# Mutations in a minibinder against a bS18-alanine N-acetyltransferase

The target is the [ribosomal protein bS18]-alanine N-acetyltransferase of Mycoplasmatota, or possibly one domain of it: MIRQAKELDIPAIVRLEEQAFNHSLGYTFYVHEILHNPSSIIYICELNHQIIGVLGIRLLDENAEILNLVVDENYRAQGYGKKLMNEAFKVLEEKQIKNFTLEVRKSNKQARRFYESLGFNNIYIRKDYYENEDAYVYIKEVTL

The starting design is a 74-residue minibinder: MKDKDETYTYKEALAEMKRRSPRAYKRLLDDPEYSLRRGLKSFGFDPDADYVSEEELEQAIEYAEKIAIAKEQQ

Predicted starting complex, target first:
């Protein structure tokens, strides 16, 4: 089941990120995003009372920026990331969002293929955007 | 005029961000003004105001730094 995150979900979201990356945006960050950021939308994927996926989005004008997408390592490659992204596309396109953007490390070929399969296209490269690596900048345009 | 409510144009705010946090500024390189507007909106400030207050600028910088640090780990 996909739904918007609530404050009670934050400890589970942080645990999921720590397991995936050995780091998290953190409890305080998610408190702000859920309670105090009017431009933030956080979707979670819940299965058997367990949060297995998180998608963070920020809105400005007609753009939705994908901040992060995390899927539990035991549930990867089973379509849950695509389900989260497709729910966001559906809801936000109805709310006049015209494009989605994100950045991915040049070396992360798996993520690049994933986003390309969802209709994202690389529009340019930010040189040295990460400390020692270029970033691919992707956009998905909403069809009128 | 003893009020310490300093305000910045967007150009001034971007110059201050570059000085205070090169890491946060680096994430703005392709469209710095748009990126600053996003940071302001993220704290509930008006992204279309003519000026940025010192408080707004500090919040936007801190927010951008948190994201920049996290993205380096991902």
């Amino acid at each position: 089941m996909i739904r918007q995150a609530k404050e009670l979900d934050i400890p589970a979201i942080v645990r999921l990120e720590e397991q995936a990356f050995n780091h998290s945006l953190g409890y305080t960050f998610y408190v702000h995003e859920i309670l105090h950021n009017p431009s933030s939308i956080i979707y979670i994927c819940e299965l058997n009372h367990q949060i297995i996926g998180v998608l963070g989005i920020r809105l400005l004008d007609e753009n939705a920026e994908i901040l992060n997408l995390v899927v539990d390592e035991n549930y990867r490659a089973q379509g849950y990331g695509k389900k989260l992204m497709n729910e966001a596309f559906k809801v936000l396109e109805e709310k006049q969002i015209k494009n989605f953007t994100l950045e991915v490390r040049k070396s992360n070929k798996q993520a690049r293929r994933f986003y390309e399969s969802l209709g994202f296209n690389n529009i340019y490269i930010r040189k040295d955007y990460y400390e020692n690596e270029d970033a691919y900048v992707y956009i998905k345009e909403v069809t009128l | 005029m003893k009020d310490k409510d300093e305000t910045y144009t967007y150009k001034e705010a971007l110059a201050e961000m570059k000085r205070r946090s090169p890491r946060a500024y680096k994430r703005l390189l392709d469209d710095p003004e748009y990126s600053l507007r996003r940071g302001l909106k993220s704290f509930g400030f008006d992204p279309d105001a003519d000026y940025v207050s010192e408080e707004e600028l500090e919040q936007a910088i801190e927010y951008a730094e948190k994201i920049a640090i996290a993205k380096e780990q991902q």

The starting binder meets the target with a loop and two helices. Its loop lies by target Y124, R126 and Y129. Helix 2 crosses the strands bearing target R58, L60, N63 and E65, while helix 3 runs from target F29 and E33 toward F21, H23 and L25.

All structures and binding effects described here are computed, not measured. Each variant is compared with its parent sequence, the best design up to that point. Mutations always refer to the binder.

## 1. R38Y and I67Y

Once R38Y and I67Y are made, the predicted interaction with the target is severely undermined, and the parent sequence is kept. In the parent, binder R38 forms a salt bridge with target E65 and hydrogen-bonds to N63 and the R58 backbone. Binder I67 rests against target F29, R58 and L67. The variant cannot be placed reliably on the target. Rigid tyrosine rings may fit these spaces poorly, but either mutation could be responsible.

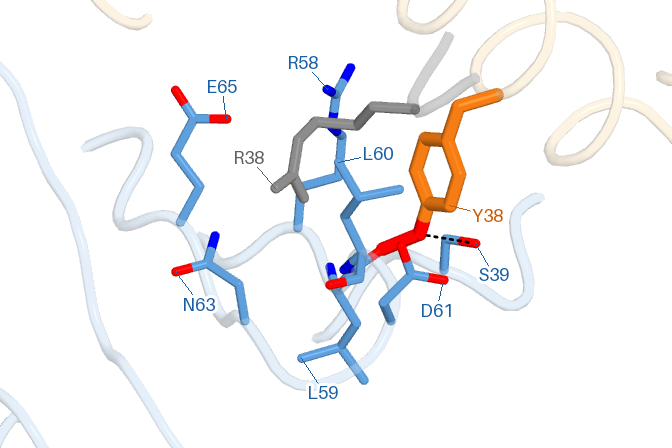
R38Y near target R58, L60, N63 and E65, with the old side chain in gray, the new one in orange and target residues in blue. Throughout, dashed lines are the polar contacts of just the one model drawn; the text goes by what most predictions agree on, which may be fewer bonds.

## 2. K26Y and R37D

K26Y and R37D render the binder far less sticky toward the target in the model, and neither is retained. Binder K26, in the loop, had touched target Y129 and hydrogen-bonded to the D128 backbone. Binder R37, in helix 2, had lain against target L60 and paired with D61. No dependable binding mode emerges. An aspartate facing target D61 would turn attraction into repulsion, a plausible cause, although K26Y may also contribute.

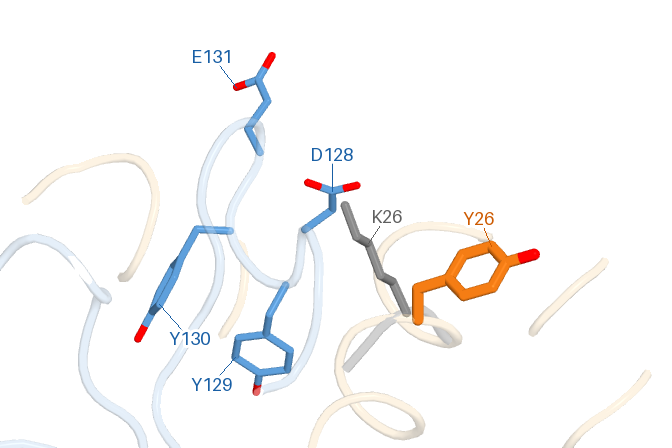
K26Y, with the variant overlaid on the parent's pose, near target D128, Y129, Y130 and E131.

## 3. F43N and Q74W

The predicted affinity conferred by F43N and Q74W trails that of the parent sequence, which is kept. Binder position 43 trades aromatic contact with target H32 for a hydrogen bond to R58. At the binder's C terminus, W74 keeps the contact with target F21 and adds L25 and N68. Elsewhere, binder Y34 and R37 lose their packing against target L60, and binder D30 loses its salt bridge with target R126. The tryptophan's wider reach apparently does not offset these losses.

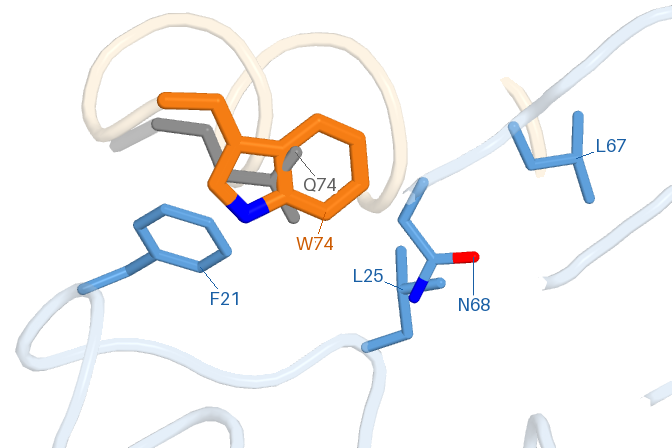
Q74W beside target F21, L25, L67 and N68.

## 4. Y63H and I67Y

Following Y63H and I67Y, the modelled complex shows greatly impaired binding, so the parent sequence stands. Binder Y63, in helix 3, normally nestles among target F29, H32, E33 and R58 and hydrogen-bonds to E33 and N37. Histidine is shorter and probably cannot reproduce this arrangement. The variant's position on the target is uncertain, however, and I67Y, shared with variant 1, could suffice to explain the result.

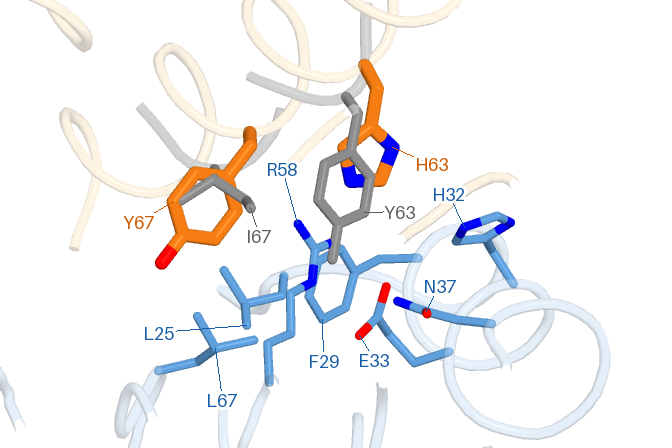
Y63H and I67Y near target F29, H32, E33, N37, R58 and L67.

## 5. K26E and R27K

Consider K26E and R27K. Relative to the parent sequence, predicted affinity is neither appreciably raised nor lowered, and the pair is not adopted. Binder E26 makes no lasting contact, whereas K27 stays against target Y129 and hydrogen-bonds to its backbone. Binder K71 gains a salt bridge with target E65. The original K26 contacts therefore seem dispensable, which points toward R37D as the larger problem in variant 2.

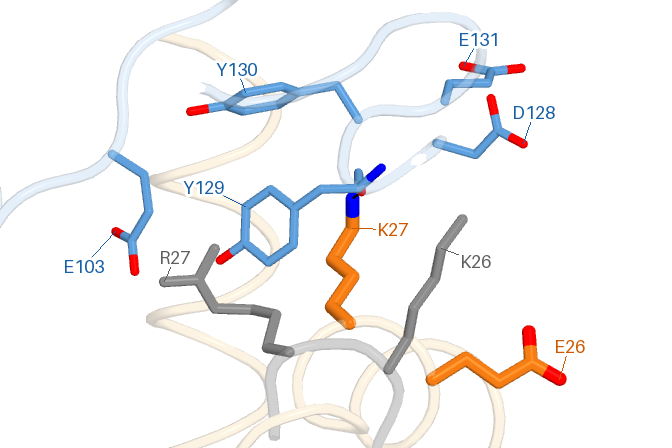
R27K and K26E near target E103, D128, Y129 and Y130.

## 6. K11E and Y63Q

The binder with K11E and Y63Q is predicted to underperform the parent sequence and is set aside. No reliable complex is obtained. Binder K11, in helix 1, has no steady contact with the target, making Y63Q the likelier cause. Glutamine can form hydrogen bonds but lacks the ring that tyrosine presents to target F29 and H32.

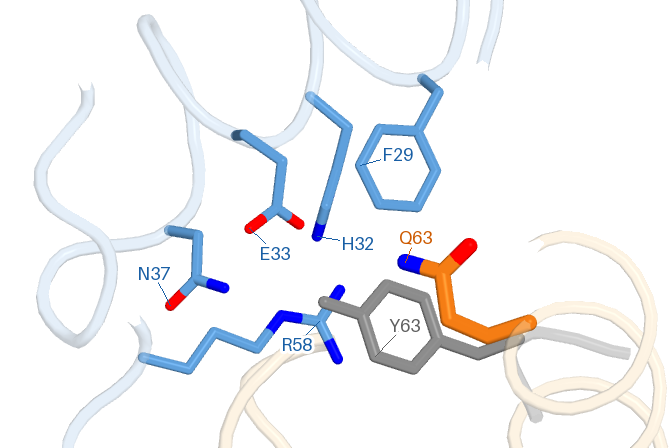
Y63Q near target F29, H32, E33, N37 and R58.

## 7. R27D and A70F

Once R27D and A70F are made, the predicted interaction with the target is strengthened, and this variant becomes the parent sequence. Binder A70, in helix 3, had reached only target L25. F70 also meets target E17, F21, H23, S24, L67 and N68, suggesting that its ring fills a partly hydrophobic pocket that alanine left open. In the loop, binder D27 gives up target Y129 and hydrogen-bonds through its backbone to R126, whose positive charge may also favor an acid nearby. Both mutations may contribute.

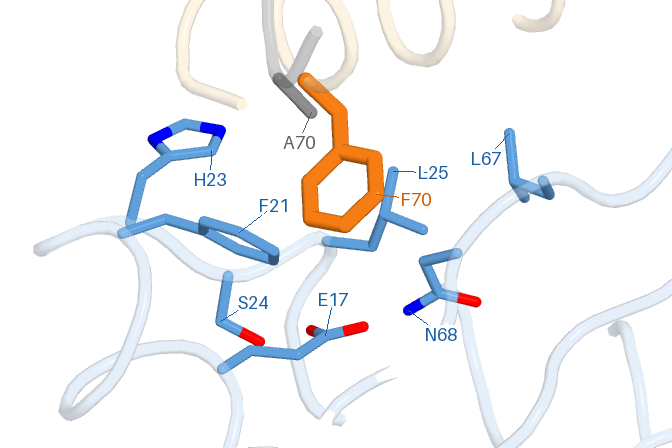
A70F among target E17, F21, H23, S24, L25, L67 and N68.

## 8. S42N and I67F

S42N and I67F render the binder less sticky toward the target in the prediction, and both are dropped. Binder N42, in helix 2, preserves the serine's hydrogen bonds to target H32 and N37 and adds contact with N37. Binder F67 keeps target L67 but loses F29 and R58, despite being larger than isoleucine. Together with variants 1 and 4, this suggests that an aromatic ring suits position 67 poorly, although it is never tested alone.

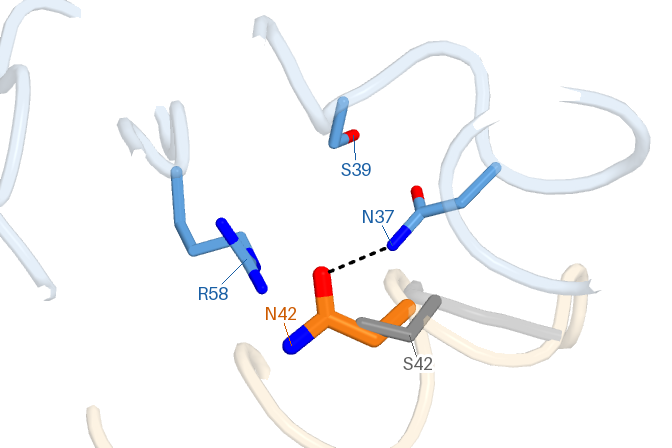
S42N near target N37, S39 and R58.

## 9. Y63W and F70D

The computed affinity conferred by Y63W and F70D falls far below that of the parent sequence, which remains in place. The model finds no trustworthy placement. Tryptophan removes the hydroxyl with which binder Y63 can bond to target E33, and adds bulk beside F29. Aspartate replaces the ring of binder F70 with a charge near target F21, L25 and the acidic E17. Either change could disrupt the seating of helix 3.

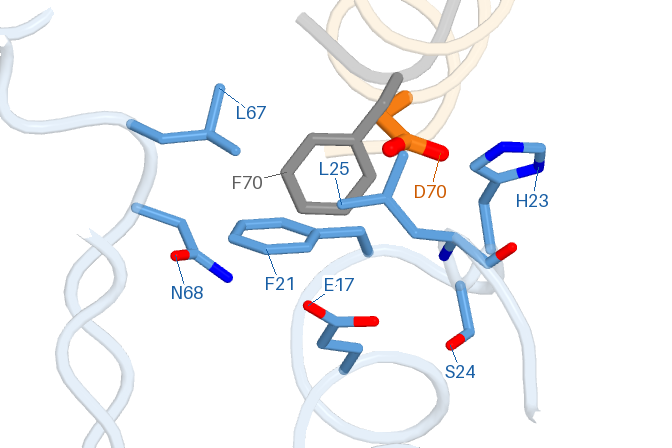
F70D, with the variant overlaid on the parent's pose, near target E17, F21, H23, L25 and L67.

## 10. S42H and F70M

Following S42H and F70M, the complex shows sharply impaired binding in the model, and the parent sequence is kept. Binder M70 still touches target E17, F21 and L25 but no longer H23, S24, L67 or N68. Binder H42 gains packing and a hydrogen bond with target E33, just as binder Y63 loses both. Methionine may underfill the pocket, while histidine may displace the tyrosine from its partner.

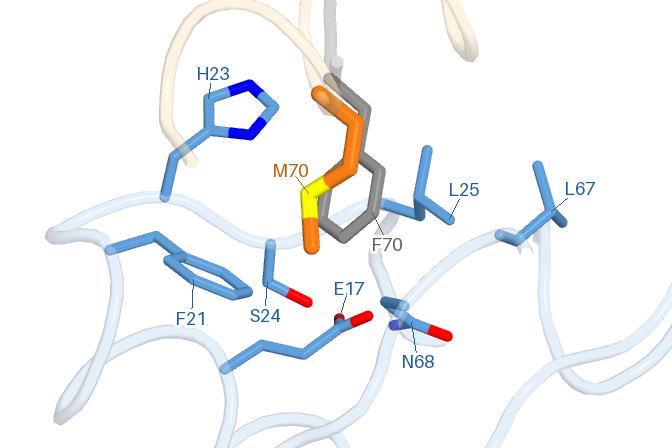
F70M near target E17, F21, H23, S24, L25, L67 and N68.

## 11. D27K and Q73D

Consider D27K and Q73D. Relative to the parent sequence, the expected affinity is lowered, so neither is carried forward. Binder K27 returns to target Y129 and loses the backbone hydrogen bond to R126. Binder D73, near the end of helix 3, touches target H23 as glutamine did. The result fits a preference for aspartate over a basic residue at position 27, but the new charge at position 73 could also be costly.

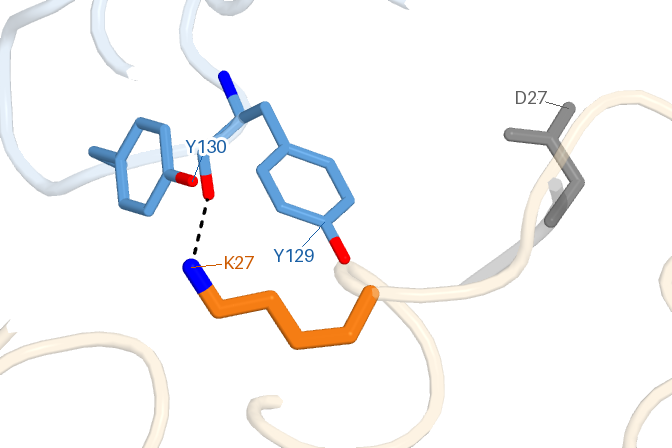
D27K beside target Y129 and Y130, with the parent binder overlaid on the variant's pose.

## 12. Y34L and K66I

The binder with Y34L and K66I roughly matches the parent sequence in predicted binding and does not replace it. Binder L34 only grazes target L60, against which the tyrosine had rested. Binder I66 retains target F29 but loses L25, while binder L29 gains contact with target V137. The packing that is lost appears to be either minor or compensated in this parent.

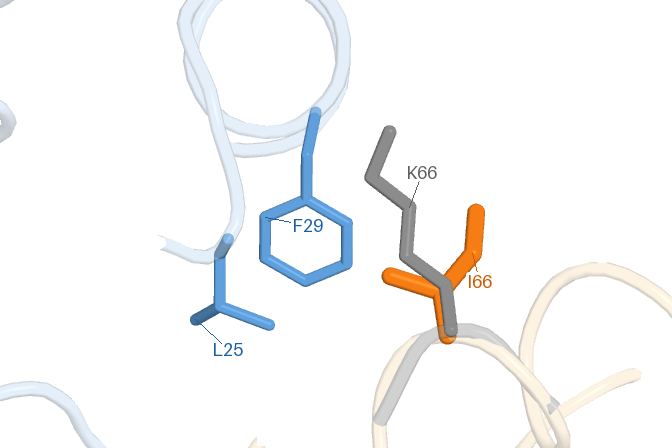
K66I beside target L25 and F29.

## 13. K26L and Y63W

Once K26L and Y63W are made, the computed interaction is badly undermined, and the variant is discarded. Leucine cannot make the side-chain hydrogen bond from binder K26 to the target Y129 backbone, but variant 5 tolerated the loss of this lysine. Suspicion thus falls on Y63W. As in every variant that replaces binder Y63, the binding mode is left unresolved.

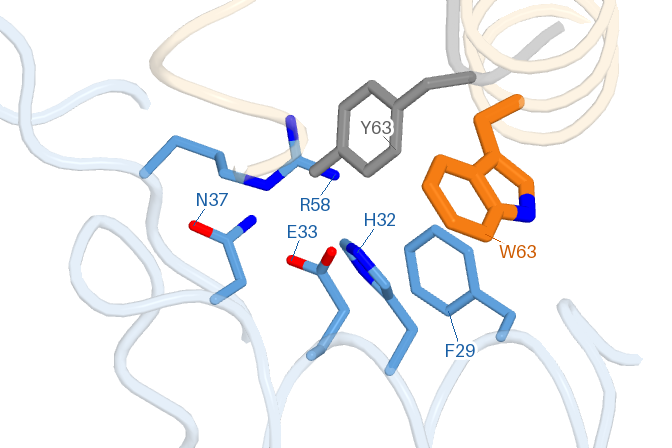
Y63W near target F29, H32, E33, N37 and R58.

## 14. D30S and K66R

D30S and K66R render the binder no more or less sticky toward the target, as far as the model can tell, and the parent sequence stays. Binder D30 only brushes target Y124 in this parent, so serine probably forfeits little. Binder R66 lies along target L25 and F29 as lysine did. Binder K26 gains salt bridges with target E65 and E103 but also approaches the like-charged R58, with no evident net benefit.

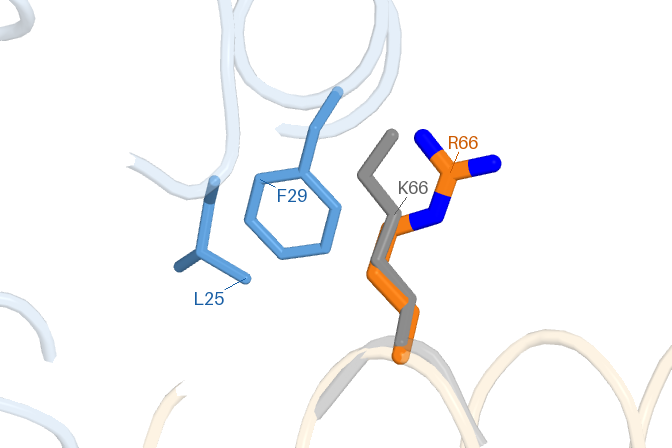
K66R beside target L25 and F29.

## 15. A64E and Q73M

The predicted affinity conferred by A64E and Q73M exceeds that of the parent sequence, and both are carried forward. Binder M73 touches target H23, as glutamine did, perhaps offering the ring a better nonpolar surface. Binder position 64, in helix 3, has no steady contact before or after. Elsewhere, binder K26 pairs with target E65 and E103, and binder R38 moves away from the like-charged target R58. Because variant 14 gained the same salt bridges without benefit, the contacts do not clearly explain the improvement.

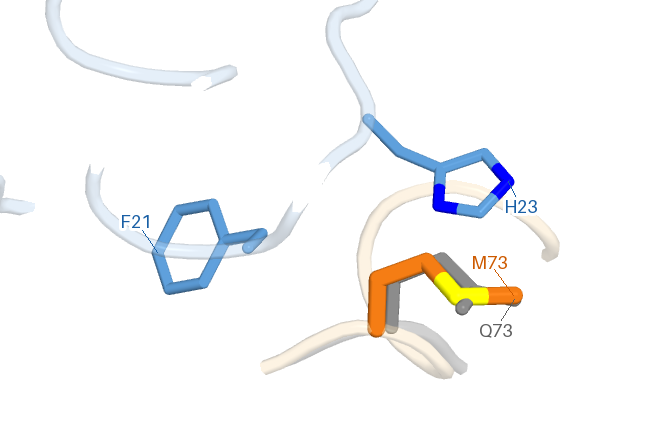
Q73M beside target F21 and H23.

## 16. L29A and Y34F

Following L29A and Y34F, the complex shows impaired predicted binding, and the parent sequence is retained. In this parent, binder L29 touches target N63 and T101, and binder Y34 hydrogen-bonds to target N63 and E65. A29 makes no lasting contact, and F34 keeps only its packing against target L60. Either loss may matter. Y34L was tolerated in variant 12, but the tyrosine in that parent lacked these hydrogen bonds.

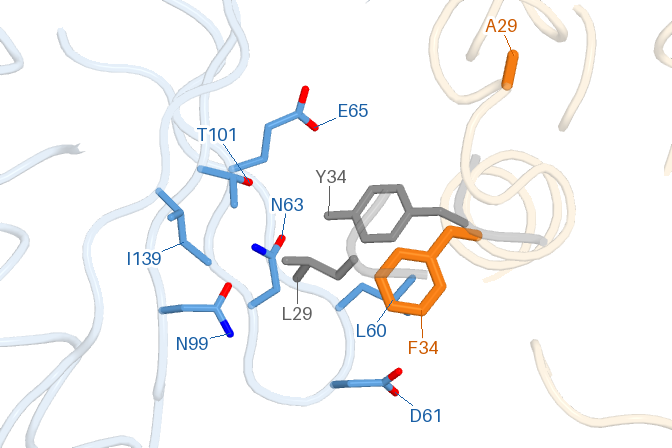
Y34F and L29A near target L60, N63, E65 and T101.

## 17. S35Y and R38L

Consider S35Y and R38L. Relative to the parent sequence, predicted affinity is raised, and both are adopted. Binder S35, in helix 2, had no steady contact, whereas Y35 lies against target E65 and hydrogen-bonds to it. Binder L38 gives up the arginine's salt bridge with target E65 and settles against R58 and L60. The pair seems to divide the work: tyrosine satisfies the acid, while leucine covers nonpolar surface without bringing a positive charge near target R58. Leucine may also fit where the tyrosine of variant 1 could not, although neither mutation is tested alone.

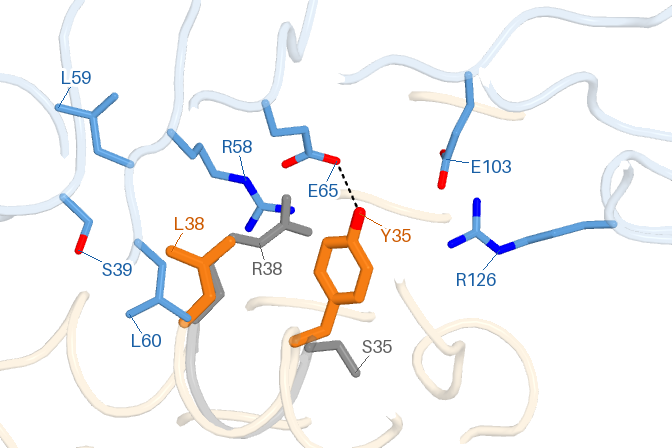
R38L and S35Y near target R58, L60 and E65.

## The final design

Variant 17 is the best overall. It carries R27D, S35Y, R38L, A64E, A70F and Q73M, has a confidently modelled interface, and is predicted to bind far better than the starting design.

Its sequence is: MKDKDETYTYKEALAEMKRRSPRAYKDLLDDPEYYLRLGLKSFGFDPDADYVSEEELEQAIEYEEKIAIFKEMQ

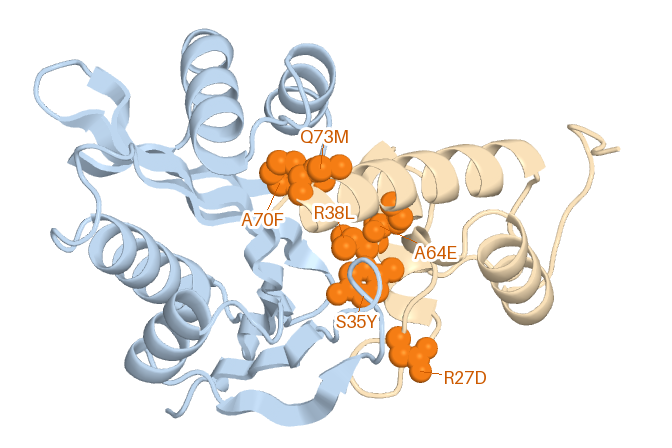
The final complex, with the target in pale blue, the binder in pale orange and the side chains that differ from the start as orange spheres.

## What the predictions favor for this target

Every variant pairs two mutations, so preferences at single positions are inferences. On binder helix 3, the predictions favor tyrosine at 63, against target F29 and hydrogen-bonded to E33 and N37. They favor isoleucine at 67, against target F29 and R58, and phenylalanine at 70, in the pocket by target F21, H23 and L25. Methionine at 73 and glutamate at 64, which pairs with target R58 in the final model, accompany better predicted binding.

On binder helix 2, the favored pattern covers target L60 and satisfies its polar neighbors. Binder Y34 and Y35 hydrogen-bond to target N63 and E65 respectively, binder R37 pairs with target D61, and binder L38 supplies nonpolar contact. A small serine at 42 and phenylalanine at 43 suit the surface by target H32. In the binder loop, the predictions favor aspartate at 27, near target R126, and leucine at 29, which ends up against target I123 and I139. Binder positions 30 and 66 appear more tolerant.

The predictions argue against replacing binder Y63, placing an aromatic ring at 67, enlarging position 42, or exchanging F70 for a flexible or charged side chain. They also disfavor an acid at binder position 37, facing target D61.